# Shaping a minibinder against a DUF1993 protein

The binder covers a mixed surface on its target, a DUF1993 domain-containing protein: helices bearing charged and aromatic side chains, beside two strands joined by a proline-containing loop. All structures and effects on binding described here are computed predictions, not measurements.

The target sequence: MVSLYETSIPVFIKNLKVLAALLAKGSAHSGVTEKQLLESRIISDMGNLIYQIQRVSDTSKGLAVRAAKAEPVALEDKETTMEELQTRIERTIKILESVKESDFVAEDAEVIYVAPTKELKFTGKSYVLEFAVPNFFFHFVTAYNLLRKEGVDIGKKDYLGMA

The 66-residue starting binder: VNFTPAQLARAEQLLARYKKFKAEAIGSGGDVTPAQLADDDDDFDFDVDAADARLLRQFMKQKGLI

Predicted starting complex, target first:
């Protein structure tokens, strides 16, 4: 039987490392400037690459806080370089590595997500499987697609972490 | 509703952060309309704790922004 912890924390840690590797390939790609990559968008009214990395990070951090009793840690949205994004990913991984499985919410526990315009009521199961995991990968795959769209030499094997 | 001076200062700071976040989320040049502030599409991506989120919401409602 797979626990809520096993479906989220180690999966997020693995994929944050994949994301760091994808960004590193972007930084090494000579066919595009760093500014082009960082400012790239799928469409004009979606967040750029910086925004996507920040949202992967915040989704991961939010999981630790809401589902695992982690202390809130503010990661200010100030990144303007690939190096700063790499640092944010490393800090996010450290936050997730500090999570104890024994601190994870029960599947039927109430999890309240308070956002600026509304509140949502989840169970531990629905918060993790229907919000945190899908939201993480929404922003993760968008970041992948932005790098790919700009010509970075990455493919499905890179996305899946299959070196 | 009456805000303490500390609550007012924090609410102003939170509103500035939220406006910047919305502008970045939608690719705006900086100004965010009341309709854009009320749009909850990106609401779940804004990093804020529950107390601050409630304070911000109360403040935005009082100012007629949402």
């Amino acid at each position: 039987m797979v626990s809520l912890y096993e479906t989220s924390i180690p999966v997020f840690i693995k994929n944050l490392k994949v994301l760091a590797a994808l960004l590193a390939k972007g930084s090494a790609h000579s066919g595009v400037t760093e500014k082009q990559l960082l400012e790239s968008r799928i469409i004009s009214d979606m967040g750029n690459l910086i925004y996507q990395i920040q949202r992967v990070s915040d989704t991961s951090k939010g999981l630790a806080v809401r589902a695992a009793k982690a202390e809130p840690v503010a990661l200010e949205d100030k990144e303007t370089t690939m190096e700063e994004l790499q640092t944010r990913i490393e800090r996010t991984i450290k936050i997730l590595e500090s999570v104890k499985e024994s601190d994870f919410v029960a599947e039927d526990a109430e999890v309240i997500y308070v956002a600026p315009t509304k509140e949502l009521k989840f169970t531990g199961k629905s918060y993790v499987l229907e919000f945190a995991v899908p939201n993480f990968f929404f922003h993760f795959v968008t970041a992948y697609n932005l790098l790919r769209k700009e010509g970075v030499d990455i493919g499905k094997k890179d996305y899946l972490g299959m070196a | 509703v009456n805000f303490t001076p500390a609550q007012l200062a924090r609410a102003e700071q939170l509103l500035a952060r939220y406006k910047k976040f919305k502008a970045e989320a939608i690719g705006s040049g900086g100004d965010v309309t009341p309709a854009q502030l009320a749009d909850d599409d990106d609401d779940f991506d804004f990093d804020v704790d529950a107390a601050d989120a409630r304070l911000l919401r109360q403040f935005m409602k009082q100012k007629g922004l949402i």

Each mutant is compared with its parent, the best design so far, and only improvements are carried forward. Residues belong to the binder unless marked as the target's.

## The first helix and the acidic loop

What happens with Phe21→Leu in the first helix and Asp40→Trp in the acidic loop? Predicted binding is reduced. Phe21 rests against target Tyr51 and Arg55, which the smaller leucine only grazes. Trp40 lies against target Lys118 and Leu120 but gives up aspartate's salt bridge to that lysine. Either loss could matter.

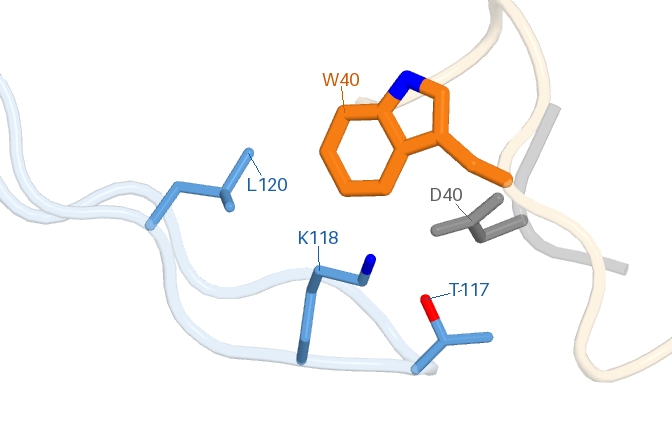
Asp40→Trp near target Thr117, Lys118 and Leu120, with the old side chain gray, the new one orange and target residues blue. Each close-up shows one of several predicted models, with close polar atoms joined by dashes; the text goes by what most predictions agree on, which may be fewer bonds.

How do two new charges, Ile26→Lys and Phe44→Glu, fare? Predicted binding is essentially unchanged. Position 26 stays at the fringe of the interface. Glu44 keeps phenylalanine's contacts with target Tyr113 and Phe131, trading other packing for a salt bridge to target Lys118. Asp40 loses its own bridge to that lysine, so the effects may cancel.

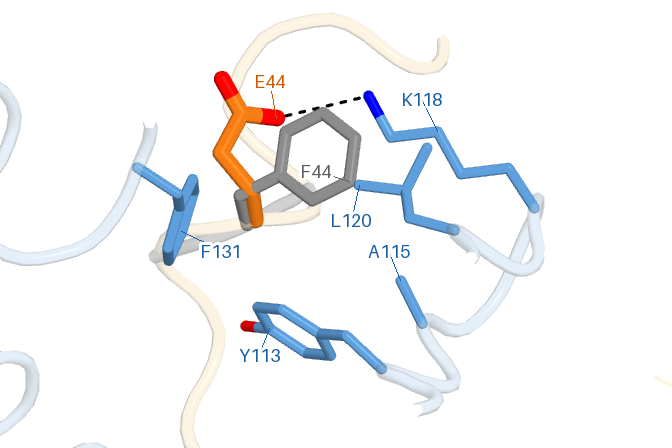
Phe44→Glu among target Tyr113, Lys118, Leu120 and Phe131.

What about Glu24→Arg with Ile26→Tyr? The calculation disfavors the pair. Arginine turns a like-charge encounter with target Asp77 into a salt bridge, while Tyr26 remains peripheral. Phe44 loses contact with target Ala115, but the contacts do not readily explain the result.

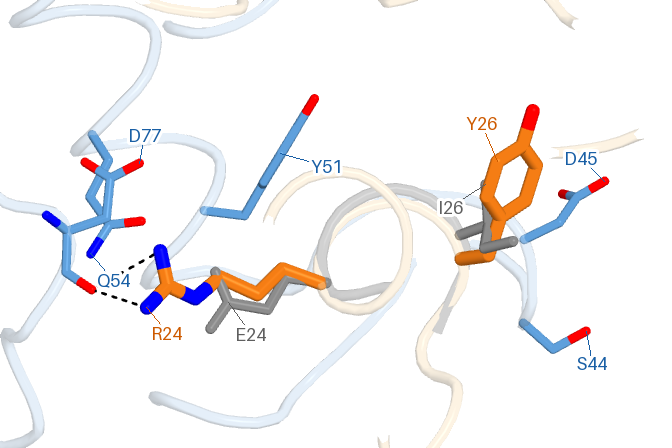
Glu24→Arg and Ile26→Tyr with target Ser44, Asp45, Tyr51 and Asp77.

Where do Glu24→Ile and Phe44→Tyr lead? To reduced predicted binding. Ile24 removes the repulsion with target Asp77 and leans on target Tyr51, while Tyr44 hydrogen-bonds to target Lys118. However, both position 44 and Ala53 lose their packing against target Ala115, a possible cost.

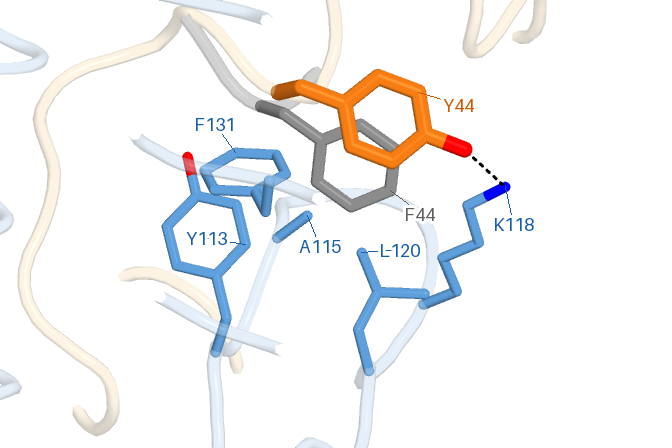
Phe44→Tyr beside target Tyr113, Ala115, Lys118 and Phe131.

What follows from Phe44→Arg with Arg57→Ile, in the third helix? Predicted binding is greatly reduced. Arg44 leaves target Tyr113 and Phe131 and ends up near the like-charged target Arg55. Ile57 forfeits a hydrogen bond to target Ala115 and a salt bridge to target Glu119, and binder Asp45 loses contacts too. Both substitutions could contribute.

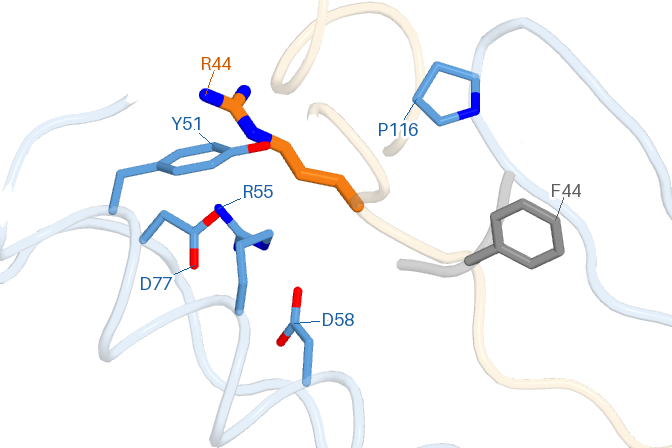
Phe44→Arg, with the old binder laid onto the new pose, near target Arg55, Asp58 and Pro116.

How does the interface respond to Glu24→Asp with Asp40→Pro? Predicted binding is improved, and this mutant becomes the parent. The shorter Asp24 no longer crowds target Asp77, whose backbone now accepts a hydrogen bond from Lys20. Pro40 surrenders the salt bridge to target Lys118 but may stiffen the loop. Neither substitution can be credited alone.

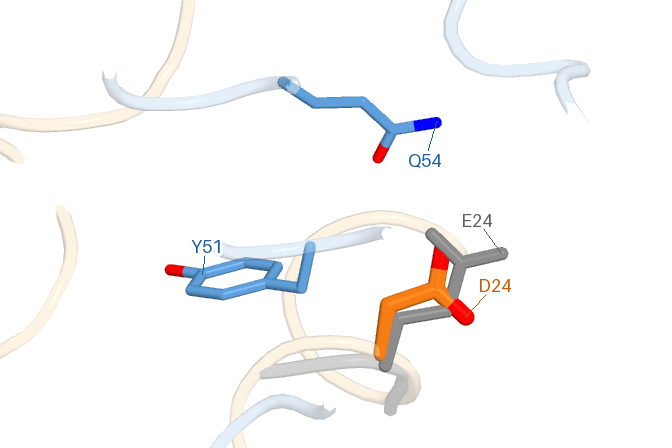
Glu24→Asp near target Tyr51 and Gln54.

## The aromatic patch and the helix rim

What do Ile26→Thr and Phe44→Ile do to this parent? They leave predicted binding about unchanged. Thr26 only skims the target. Ile44 lets go of target Lys118 and Leu120 but keeps the backbone hydrogen bond to target Tyr113 and the packing against target Tyr113 and Phe131, suggesting that a ring is dispensable.

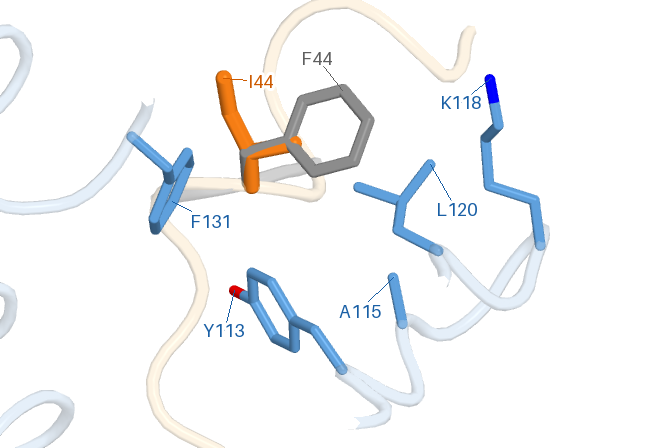
Phe44→Ile with target Tyr113, Lys118, Leu120 and Phe131.

And Ile26→Arg with Phe44→Leu? The calculation has no clear preference. Arg26, like isoleucine, merely brushes the target loop around Ser44. Leucine preserves phenylalanine's contacts except with target Lys118, apparently an adequate hydrophobic replacement.

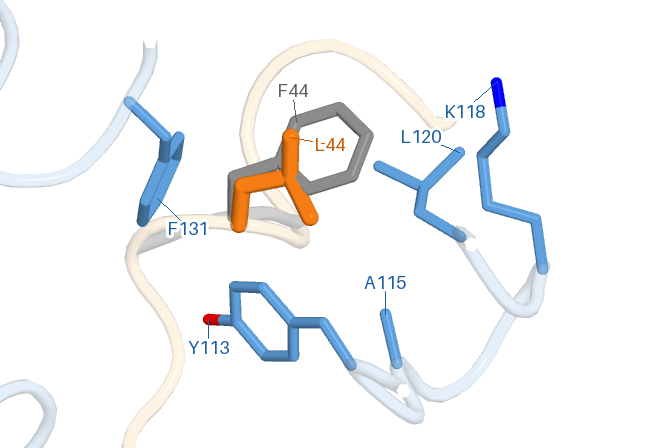
Phe44→Leu beside target Tyr113, Leu120 and Phe131.

What comes of Asp24→Asn with Ile26→Val? This mutant is disfavored by the calculation. Both positions touch the target only lightly, before and after, but Lys20 loses its hydrogen bond to target Asp77. Perhaps the charge of Asp24, one helical turn away, helps to aim that lysine.

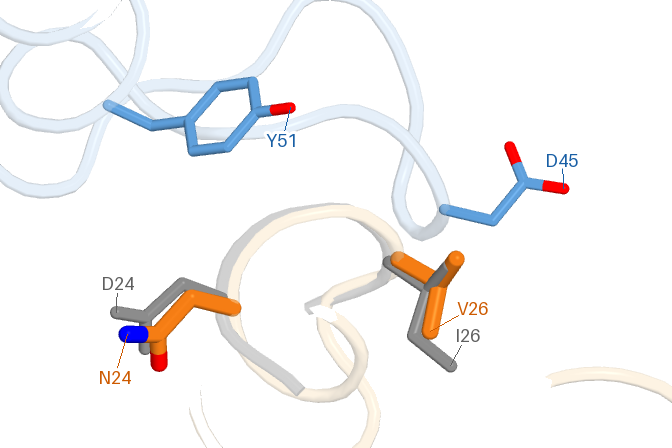
Asp24→Asn and Ile26→Val near target Asp45 and Tyr51.

How are Ala25→Gln and Leu56→Phe received? Predicted binding is reduced. Gln25 retains alanine's contacts with target Gly47 and Tyr51 and adds a backbone hydrogen bond to target Arg41, while Phe56 still meets target Pro116. Yet Asp43 and Ala53 stop packing against target Ala115, so the added bulk may shift the binder.

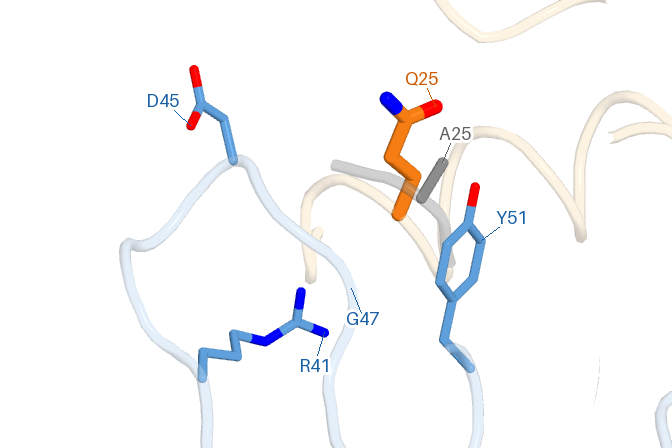
Ala25→Gln among target Arg41, Gly47 and Tyr51.

What would you expect from Ala25→Tyr with Asp47→Pro? The calculation strongly disfavors them. The mutant cannot be placed reliably on the target, so its contacts are unknown. In the parent, Ala25 bonds backbone to backbone with target Gly47, probably leaving little room for a ring, and Asp47 forms a salt bridge with target Lys61 that proline cannot make.

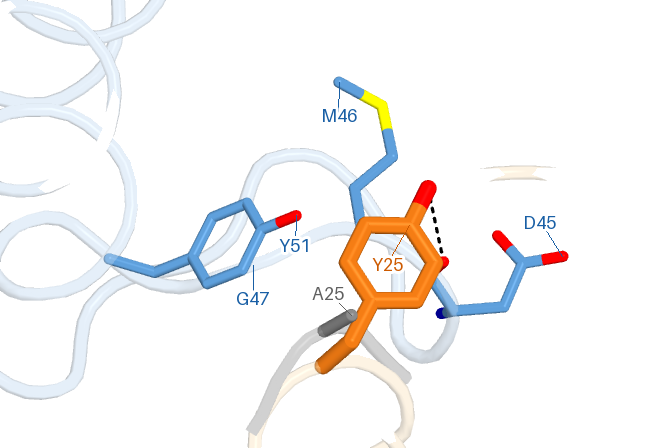
Ala25→Tyr shown with target Met46, Gly47 and Tyr51.

What if Ile26→Arg is paired with Phe44→Glu? Predicted binding is improved, and both are carried forward. Arg26 remains peripheral. Glu44 packs less than phenylalanine but bridges to target Lys118, and the backbones of Pro40, Phe46 and Val48 gain hydrogen bonds to target Lys118, Tyr113 and Arg66, respectively. The earlier Arg26 mutant differs only in having Leu44, which points to glutamate. It may help now because Asp40 no longer competes for the lysine.

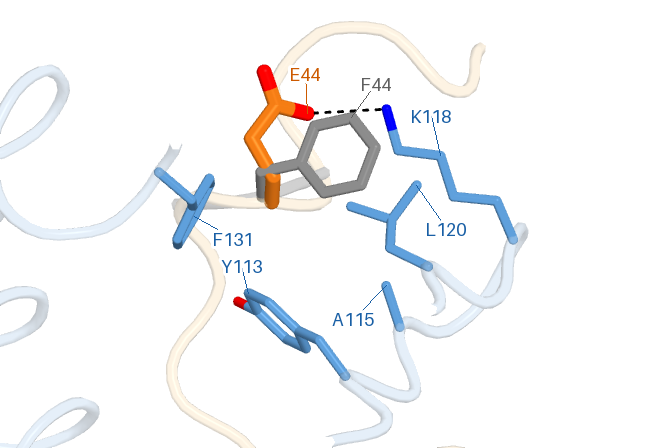
Phe44→Glu with target Tyr113, Ala115, Lys118 and Phe131.

## The loop ends and the flanking helices

How do Ser28→Thr and Asp49→Pro compare with that design? They are favored by the calculation, giving a new parent. Neither original residue makes a lasting target contact, nor does Thr28. Pro49 settles against target Pro72, and target Arg66 exchanges its hydrogen bond with Val48 for a salt bridge with Asp47. Proline may order the loop's end, though its effect is not isolated.

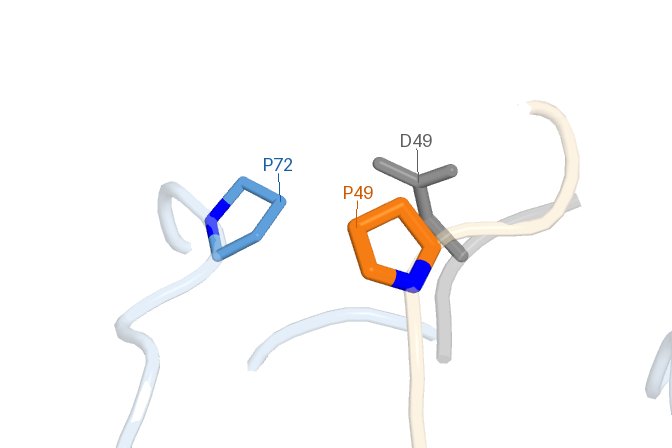
Asp49→Pro beside target Pro72.

Do Ala6→Glu and Asp31→Val make a difference? Predicted binding stays about the same. Neither position engages the target consistently with either side chain, which probably explains the indifference.

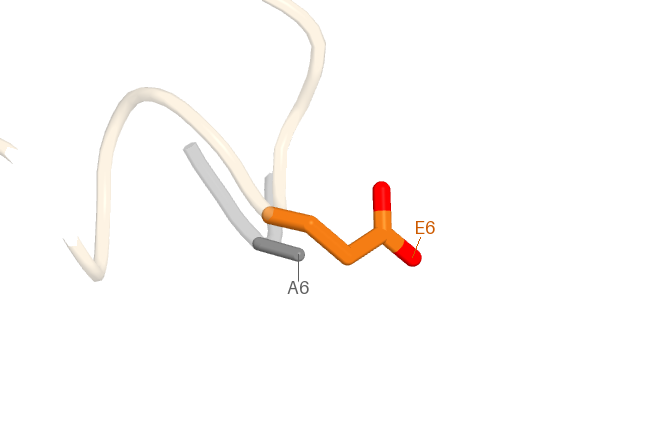
Ala6→Glu, with no target residue close enough to be drawn.

What is the effect of Phe21→Gln with Ala38→Val? Predicted binding is reduced. Gln21 still reaches target Arg55 but loses the ring's packing against target Tyr51, and binder Asp45 loses its backbone hydrogen bond to that arginine. Position 38 hardly meets target Thr117 either way, making the missing ring the likelier cause.

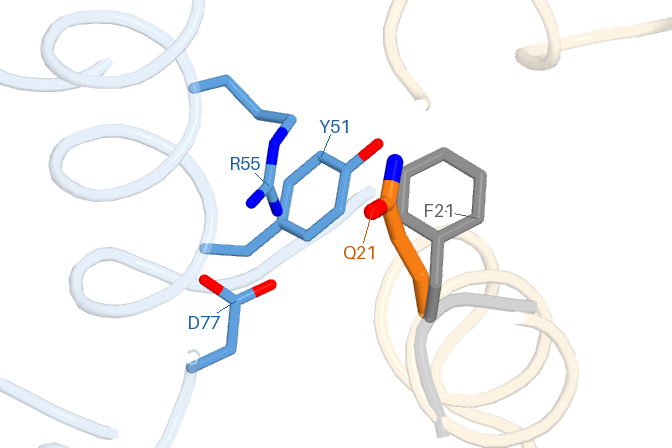
Phe21→Gln near target Tyr51, Arg55 and Asp77.

How about Arg26→Tyr with Arg54→Leu? The pair is disfavored by the calculation. Tyr26 stays at the margin. Leu54 keeps arginine's packing against target Val114 but cannot bridge to target Glu119, a plausible cost despite new contacts from Asp43 and Arg57.

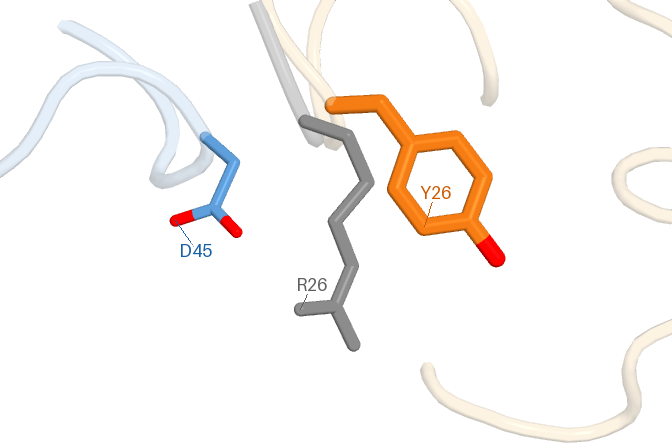
Arg26→Tyr near target Asp45.

## The whole interface

The best design carries Glu24→Asp, Ile26→Arg, Ser28→Thr, Asp40→Pro, Phe44→Glu and Asp49→Pro. Its predicted binding is greatly improved over the start, and its interface is modelled with confidence.

Its sequence: VNFTPAQLARAEQLLARYKKFKADARGTGGDVTPAQLADPDDDEDFDVPAADARLLRQFMKQKGLI

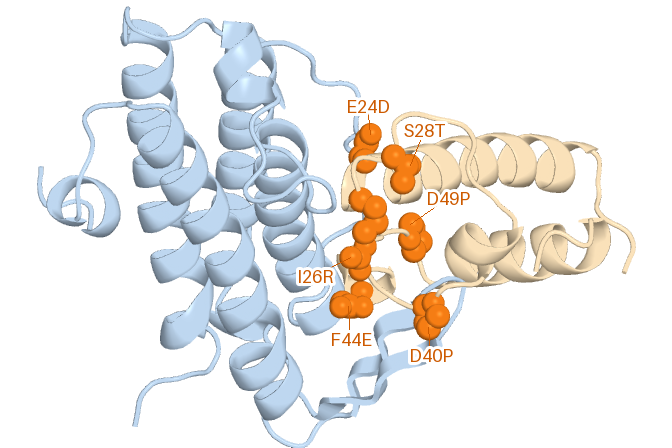
The final complex, with the target pale blue, the binder pale orange and side chains that differ from the start as orange spheres.

What, then, does this target want? The predictions favor an acidic loop flanked by prolines at 40 and 49. Within it, Asp43 hydrogen-bonds to target Thr117, Glu44 pairs with target Lys118, binder Asp45 bonds to target Asn135 and His139, and Asp47 bridges to target Lys61 and Arg66.

In the first helix, they favor aromatic Phe21 and small Ala25 against target Tyr51, with a short acid at 24. Tyr18, Phe46, Leu56 and Arg57 surround target Pro116, Ala50 and Ala53 fit against target Val114, and Arg54 supplies a positive charge for target Glu119.

Because the substitutions come in pairs, the warnings are tentative. The predictions disfavor mutants that remove the ring at 21, enlarge 25, put tyrosine at 26, tyrosine or arginine at 44 or proline at 47, or trade Arg54 or Arg57 for a hydrophobic side chain.